# Antibody mutations against an orphan protein from Pseudoalteromonas

The target, a Pseudoalteromonas orphan protein: MKLLFYVVIFAVAAFSVNKYYLSGKIDSEALTVADVIASYPVNIFDFKQTMADYAHHLCYKNEDVLSSQNISARECVNNHDDRKSDCESRIFRLAPLNLKTKEEVIDYSKQYTQCTLPYKYIMG

The starting antibody Fv: VH: EVQLVQSGAEVKKPGESLKISCKGSGYTFTSRSIGWVRQMPGKGLEWMGIISPKDSRTRYSPSFQGQVTISADKSITTAYLQWSSLKASDTAMYYCARVTFLGILEYWGQGTLVTVSS VL: DIVMTQTPLSSPVTLGQPASISCRSSQSVQDILGLNLLSWLQQRPGQPPRLLIYDADTRFSGVPDRFSGSGAGTDFTLKISRVEAEDVGVYYCMQNLKSPYTFGGGTKVEIK

Here is the predicted structure of the unmutated complex.
């Protein structure tokens, strides 16, 4: 009886915290990539979505460099999307729920872009 | 072809309400944000705010917070800028622009001239 | 707020000659991954603004290669290698690092 009571309380608390965090903080603060990655702590779910958008931007920004390697910007985006799941599994397996420092954000961001965009001379 | 088509020019009196529109076409409307920019007669550009049409999240410049309302109706691919009570100082050209996730104002509407005078 | 300061205010230029416009920000517009979140816009007389350059140095689609951008951090330059009659207008820099996004005061390019 008491064990079931504690499990229900923890489940309700976890659900309430998760709902509050997702609905309140993200909606009020971050509409652009720069806002998200500069707003410590950075929630790992927001970070992953933000890095996907950042990577897509890098594909179009580097269109001329990629074209010289016979890769279109659209092909770059498609290849990123194909690699995303595998890269995230390898990079974020032991990552904390919240990235608390600039150094953590930079480190994970570099790993993400190197894994999802393995092309020479990509800027950013 | 990406296009942002704004509603026509408006002549209003102080205290009247107004809602101007910006219709996007040639792209998936929910894939990009819409920003609003003011240009007062003979002056430069001022960023007013931004809306994500996917979920209606907004952010306003502090100078415009509480002065205007930015909204969107994704079912008709349209963003709106709205005043509840216009002032003479609201006389300006108003532009909408499509905004990337990095905050780049890629494509601009033709502008809507709003004139507020007694 | 990040203040954007453009110089000169007016740039009269002979057709076919270069023009150079400076933009300085009150603080760095570089994001933590190294992109300089600085745009250049052109506003021809009677027209809406048009994006020329984003990320300080990258030409937007359809922009002629006579337009180029350079700079980093707080100090940026837009160059027009050979000014044409259609280049008359006001040029603005804009930072998109921090809300509120802010514009420079503009530089008028005109033919003398």
């Amino acid at each position: 009886m008491k064990l079931l009571f504690y499990v229900v309380i923890f489940a309700v608390a976890a659900f309430s915290v998760n709902k509050y965090y997702l609905s309140g903080k993200i909606d009020s603060e971050a509409l652009t990539v720069a806002d998200v990655i500069a707003s410590y702590p950075v929630n790992i779910f927001d970070f992953k979505q933000t890095m996907a958008d950042y990577a897509h931007h890098l594909c179009y920004k580097n269109e001329d460099v990629l074209s010289s390697q016979n890769i279109s910007a659209r092909e770059c985006v498609n290849n990123h999307d194909d690699r995303k799941s595998d890269c995230e599994s390898r990079i974020f397996r032991l990552a904390p729920l919240n990235l608390k420092t600039k150094e953590e954000v930079i480190d994970y961001s570099k790993q993400y872009t190197q894994c999802t965009l393995p092309y020479k001379y990509i800027m950013g | 072809e990406v296009q942002l088509v704004q509603s026509g020019a408006e002549v209003k009196k102080p205290g009247e309400s107004l809602k101007i529109s910006c219709k996007g076409s040639g792209y998936t409307f929910t894939s990009r944000s819409i920003g609003w920019v003011r240009q007062m007669p003979g002056k430069g550009l001022e960023w007013m705010g931004i809306i994500s049409p996917k979920d209606s999240r907004t952010r306003y410049s502090p100078s415009f917070q509480g002065q205007v309302t930015i909204s969107a109706d994704k079912s008709i691919t349209t963003a709106y800028l709205q005043w509840s009570s216009l002032k003479a100082s609201d006389t300006a050209m108003y532009y909408c622009a499509r905004v990337t996730f990095l905050g780049i104002l890629e494509y601009w509407g033709q502008g809507t001239l709003v004139t507020v005078s007694s | 707020d990040i203040v954007m300061t453009q110089t000169p205010l007016s740039s009269p230029v002979t057709l076919g000659q270069p023009a150079s416009i400076s933009c300085r920000s009150s603080q760095s517009v570089q994001d933590i991954l190294g992109l300089n979140l600085l745009s250049w816009l052109q506003q021809r007389p009677g027209q809406p603004p048009r994006l020329l350059i984003y990320d300080a140095d990258t030409r937007f689609s359809g922009v002629p290669d006579r337009f180029s951008g350079s700079g980093a951090g707080t100090d940026f330059t837009l160059k027009i290698s050979r000014v044409e009659a259609e280049d008359v207008g006001v040029y603005y820099c804009m930072q998109n690092l921090k809300s509120p996004y802010t514009f420079g005061g503009g530089t008028k390019v005109e033919i003398k």

The site spanned a target loop, E29 to T32, and neighboring helices. Heavy-chain residues met the loop and nearby D27, V33 and D35, and reached across to D53, Y54 and H57. Light-chain residues covered a hydrophobic patch around target I37, Y54, V105 and I106, and surrounded target K61. Numbering is sequential along each chain and follows no antibody scheme.

All structures and binding outcomes here were computed, not measured. Each trial mutated the best design so far, called the template, and was compared with it.

## 1. Light-chain L97E

Changing L to E at light-chain position 97, in CDR-L3, left predicted binding about the same, and the template was kept. Leucine had only grazed target A34 and D35, and glutamate grazed A34. So peripheral a position probably had little to lose.

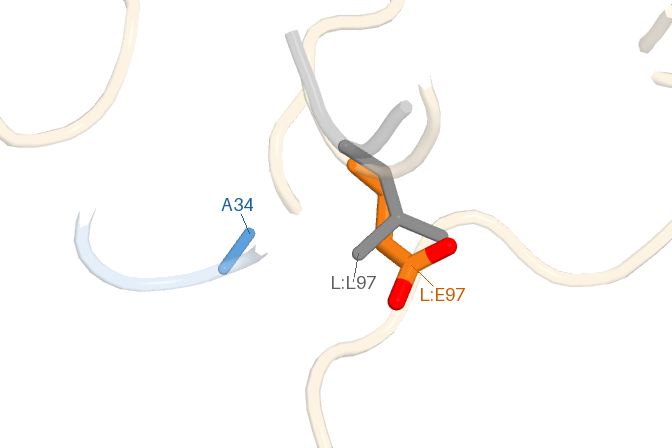
Light-chain L97E beside target A34, with the old side chain gray, the new one orange and the target blue. Only one of the repeated predictions is pictured each time, with dashes for its possible hydrogen bonds; the description keeps to bonds found in a majority of the models.

## 2. Heavy-chain R57K

The mutation of R to K at heavy-chain position 57, in CDR-H2, was predicted to strengthen binding and entered the template. Arginine had rested against target D27 and L31 and hydrogen-bonded to the A30 backbone. Lysine bonded to the D27 backbone and lay along D27, S28, E29 and A30. Its slimmer tip may have fitted this acidic stretch better while preserving the positive charge.

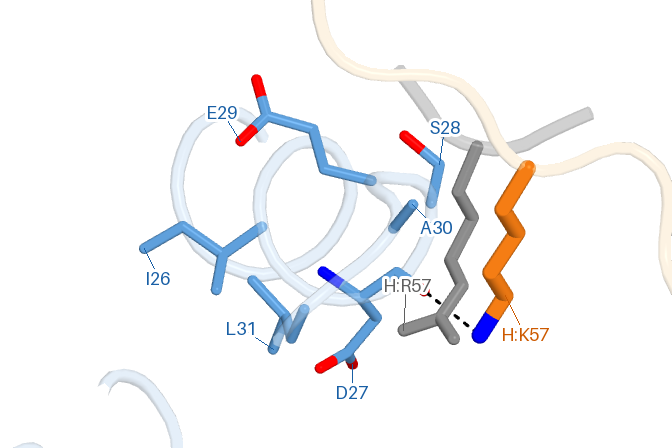
Heavy-chain R57K with target I26 through L31.

## 3. Light-chain T58R

Replacing T with R at light-chain position 58, in CDR-L2, was computed to be highly unfavorable. Threonine had touched and hydrogen-bonded to target K61. Arginine still touched K61, bonded to its backbone and added a salt bridge to target D64, while light-chain L33 lost target I37. These contacts did not readily explain so large a penalty, though a positive charge beside K61 may have contributed.

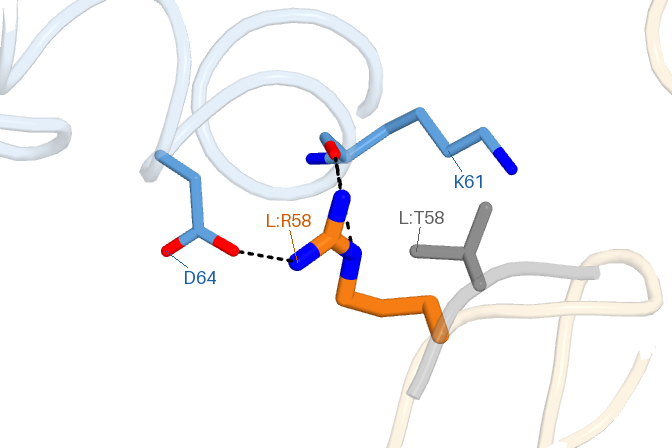
Light-chain T58R near target K61 and D64.

## 4. Heavy-chain T58I

A change from T to I at heavy-chain position 58, in CDR-H2, was expected to enhance affinity and was carried forward. The backbone hydrogen bond to target A30 remained, and another formed with S28. Since both joined main chain to main chain, isoleucine presumably acted indirectly, perhaps by favoring an extended conformation alongside the target loop.

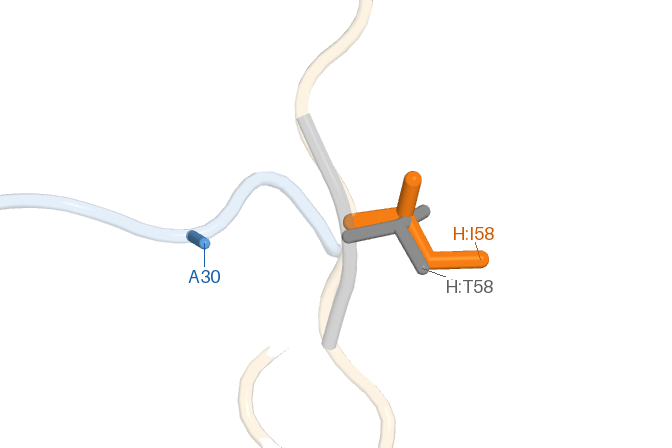
Heavy-chain T58I next to target A30.

## 5. Light-chain I32K

Mutating I to K at light-chain position 32, in CDR-L1, was predicted to weaken binding greatly. Isoleucine had nestled among target I37, K102 and V105. The variant could not be placed reliably on the target, so its contacts were unknown. A likely difficulty was burying a charge in a largely nonpolar patch beside another lysine.

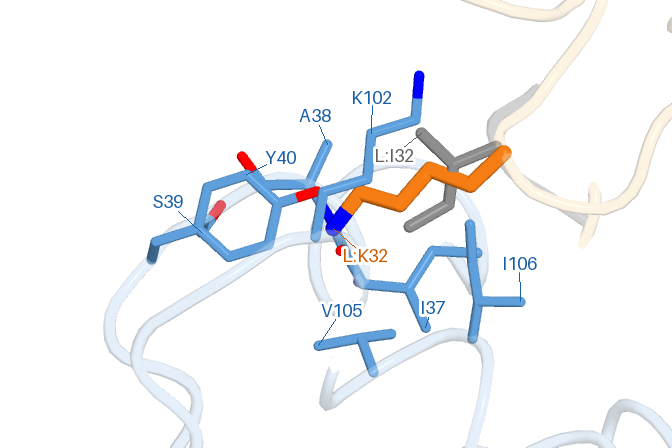
Light-chain I32K overlaid on the template's pose, with target I37, K102, V105 and I106.

## 6. Heavy-chain L102I

At heavy-chain position 102, in CDR-H3, L to I was expected to reduce affinity. Leucine had contacted target V33 and H57; isoleucine kept both and added Y54. Elsewhere, some light-chain contacts appeared, but heavy-chain K57 lost target E29 and A30, and light-chain L33 lost I106. Branching close to the backbone may have fitted poorly, although the mixed contact changes left the cause unclear.

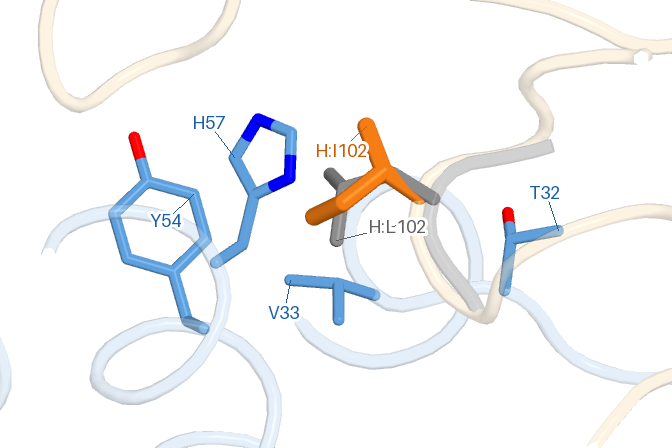
Heavy-chain L102I among target T32, V33, Y54 and H57.

## 7. Light-chain D31R

A large loss of affinity was predicted for D to R at light-chain position 31, in CDR-L1. Aspartate had only brushed target A34 and I37 in the template, and the arginine variant gave no dependable binding geometry. Such light contact did not explain the loss; possibly the space could not accommodate a long, positive side chain.

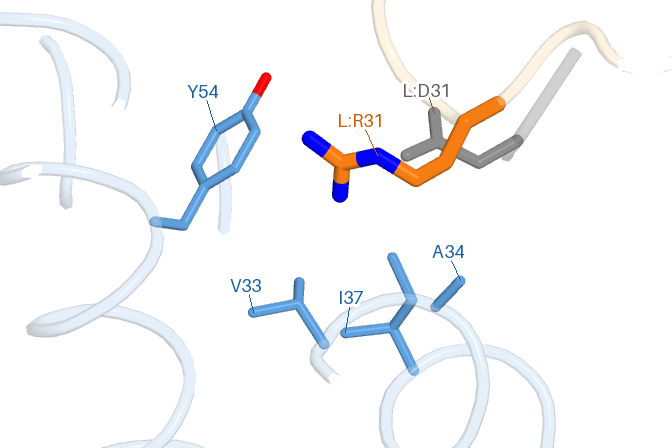
Light-chain D31R overlaid on the template's pose, with target V33, A34, I37 and Y54.

## 8. Heavy-chain K57Y

The mutation of K to Y at heavy-chain position 57 was computed to be strongly unfavorable. Lysine had followed target S28, E29 and A30, whereas tyrosine leaned on D27 and L31, much as arginine had. Heavy-chain I58 also lost its backbone bond to A30. Together, the three residues tried suggested that this acidic stretch preferred a side chain both slender and positive.

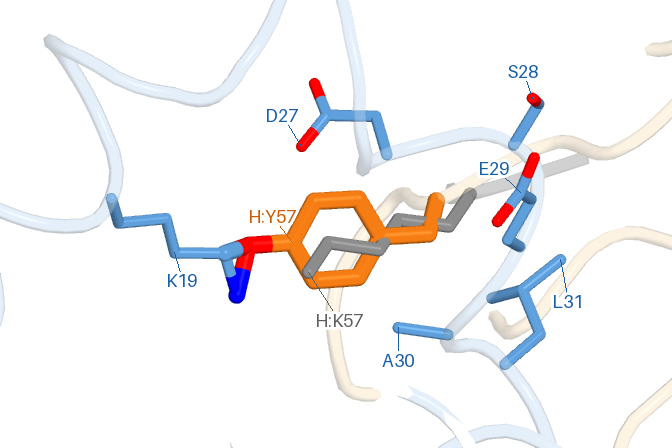
Heavy-chain K57Y with target K19 and D27 through L31.

## 9. Heavy-chain L102M

Exchanging L for M at heavy-chain position 102 was computed to be roughly neutral, so leucine stayed. Methionine kept target V33 and H57 and added Y54, while heavy-chain K57 and I58 lost their contacts with A30. Isoleucine had reached the same three residues and fared worse, so side-chain shape probably mattered more than touching Y54.

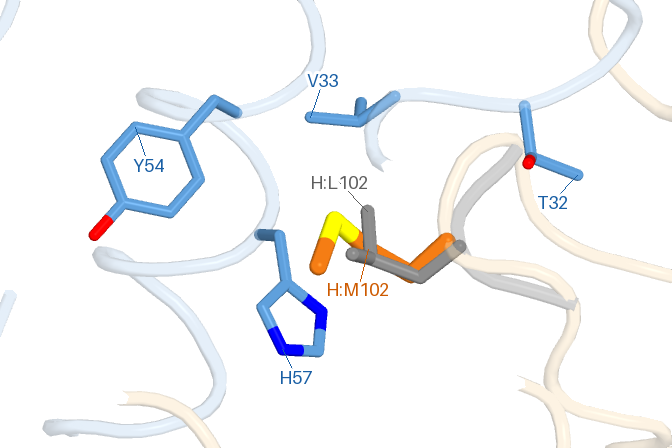
Heavy-chain L102M among target T32, V33, Y54 and H57.

## 10. Heavy-chain F101P

Changing F to P at heavy-chain position 101, in CDR-H3, was predicted to strengthen binding, and this variant became the template. Both residues made a backbone hydrogen bond with target V33 and sat against D53, so the contacts did not explain the gain. Proline restricts backbone rotation and may have held the loop in its binding shape.

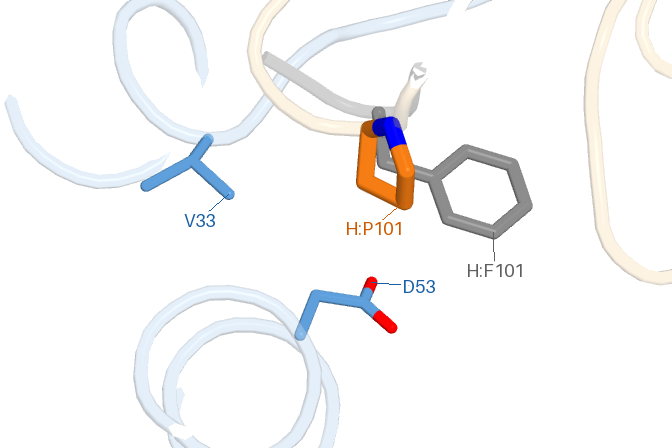
Heavy-chain F101P with target V33 and D53.

## 11. Light-chain L33I

At light-chain position 33, in CDR-L1, L to I was computed to be unfavorable. Leucine had touched target I37, Y54, I106 and S109, and isoleucine retained all but I106. Heavy-chain contacts with E29 and A30 also dropped away. As the two residues are similarly hydrophobic, leucine's shape probably filled this patch better.

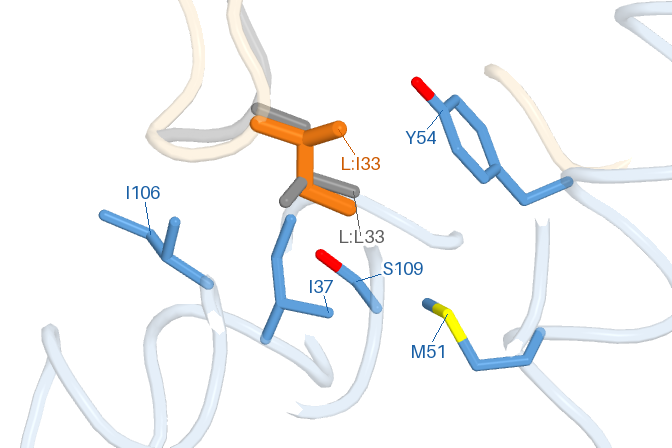
Light-chain L33I among target I37, M51, Y54, I106 and S109.

## 12. Light-chain Y54K

Mutating Y to K at light-chain position 54, in the framework, was expected to reduce affinity. Tyrosine had lain against target H57 and K61, but lysine found no lasting contact. Heavy-chain K57 and I58 also lost target A30. The mutation likely removed a useful flat surface and may have added repulsion from K61.

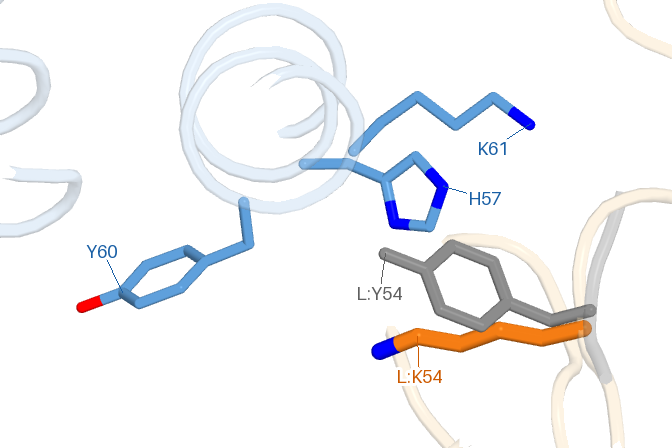
Light-chain Y54K facing target H57, Y60 and K61.

## 13. Light-chain Y54V

Weaker binding was also predicted for Y to V at light-chain position 54. Where tyrosine had covered target H57 and K61, valine scarcely reached H57. Because a neutral replacement suffered too, loss of the aromatic ring was the simplest explanation for both trials.

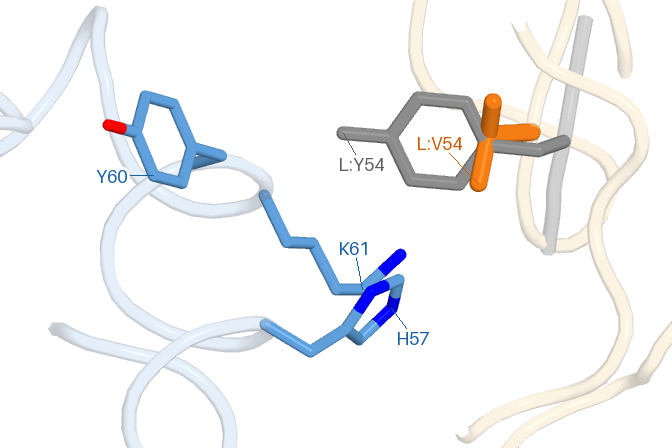
Light-chain Y54V facing target H57, Y60 and K61.

## 14. Light-chain D55N

The change from D to N at light-chain position 55, in CDR-L2, was expected to reduce affinity sharply. Aspartate had hydrogen-bonded to target H57 and formed a salt bridge with K61. With asparagine, the modelled complex was too uncertain to interpret. The two side chains are nearly equal in size, which pointed to the negative charge as the important feature.

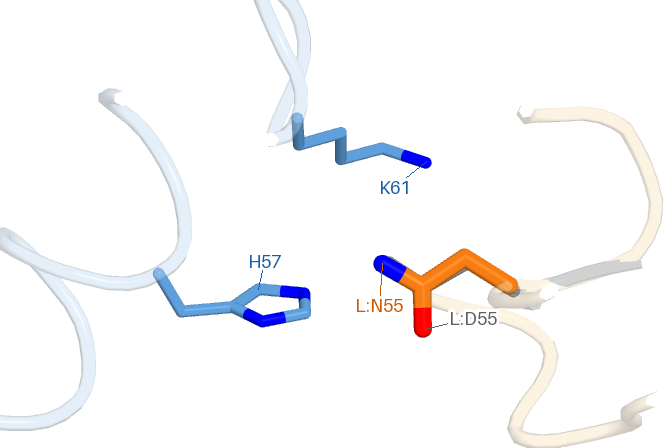
Light-chain D55N overlaid on the template's pose, with target H57 and K61.

## 15. Heavy-chain R59L

Replacing R with L at heavy-chain position 59, in CDR-H2, was predicted to weaken binding. Arginine had formed salt bridges with target E29 and D35, whereas leucine merely skimmed S28, L31 and D35. New contacts elsewhere, including a hydrogen bond from light-chain Y101 to target D35, apparently did not make up for the lost charge pairing.

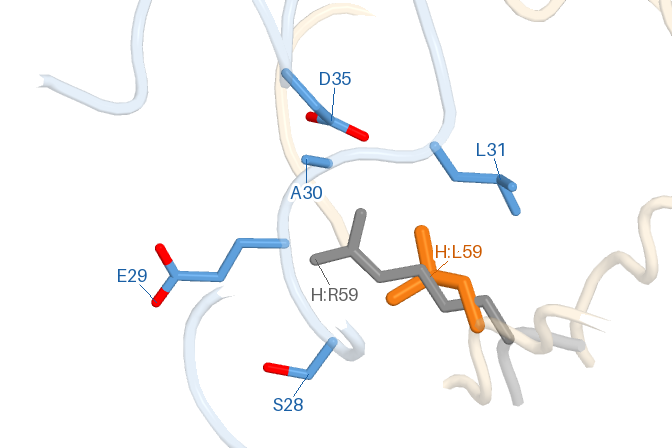
Heavy-chain R59L with target S28 through L31 and D35.

## 16. Heavy-chain R59H

At heavy-chain position 59, R to H was computed to be unfavorable. Histidine settled against target L31 without arginine's salt bridges to E29 and D35. As in the leucine variant, heavy-chain I58 lost its backbone bond to A30. Shorter and mostly uncharged, histidine probably could not link the two acids.

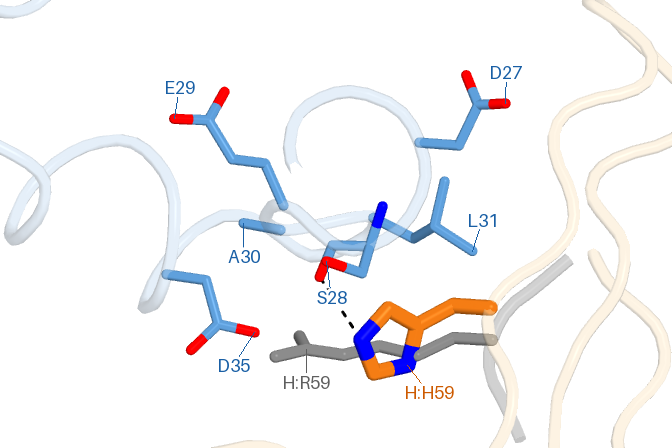
Heavy-chain R59H with target D27 through L31 and D35.

## The final design and what the target favored

The best design carried heavy-chain R57K, T58I and F101P. It was predicted to bind far more strongly than the start, with a confidently modelled interface.

Its sequence: VH: EVQLVQSGAEVKKPGESLKISCKGSGYTFTSRSIGWVRQMPGKGLEWMGIISPKDSKIRYSPSFQGQVTISADKSITTAYLQWSSLKASDTAMYYCARVTPLGILEYWGQGTLVTVSS VL: DIVMTQTPLSSPVTLGQPASISCRSSQSVQDILGLNLLSWLQQRPGQPPRLLIYDADTRFSGVPDRFSGSGAGTDFTLKISRVEAEDVGVYYCMQNLKSPYTFGGGTKVEIK

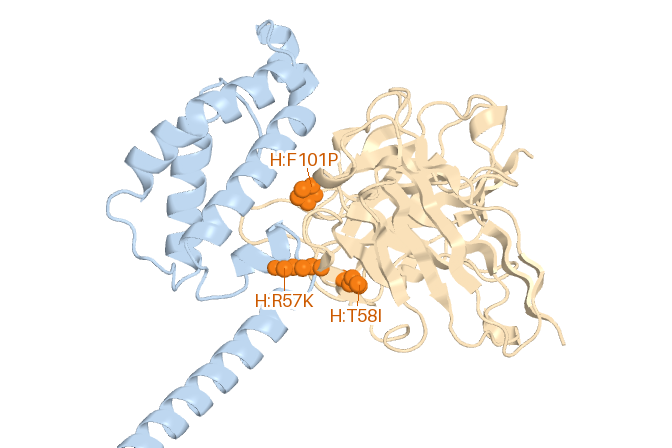
The final complex, with the target pale blue, the antibody pale orange and the side chains of heavy-chain K57, I58 and P101 as orange spheres.

On the heavy-chain side, the predictions favored positive residues facing target D27, E29 and D35: lysine at position 57 and arginine at 59. Isoleucine at 58 and proline at 101 were preferred where the backbone bonded to target A30 and V33. Position 102 accepted leucine or methionine against target V33 and H57.

On the light-chain side, they favored nonpolar I32 and L33 in the patch around target I37, with aromatic Y54 and acidic D55 against target H57 and K61. Light-chain T58 and the untested D57 also engaged K61.

The predictions argued against positive residues at light-chain positions 31, 32, 54 and 58, and against removing the light-chain Y54 ring or the charge of light-chain D55, heavy-chain K57 or heavy-chain R59. Even swapping leucine for isoleucine was disfavored at light-chain position 33 and heavy-chain position 102.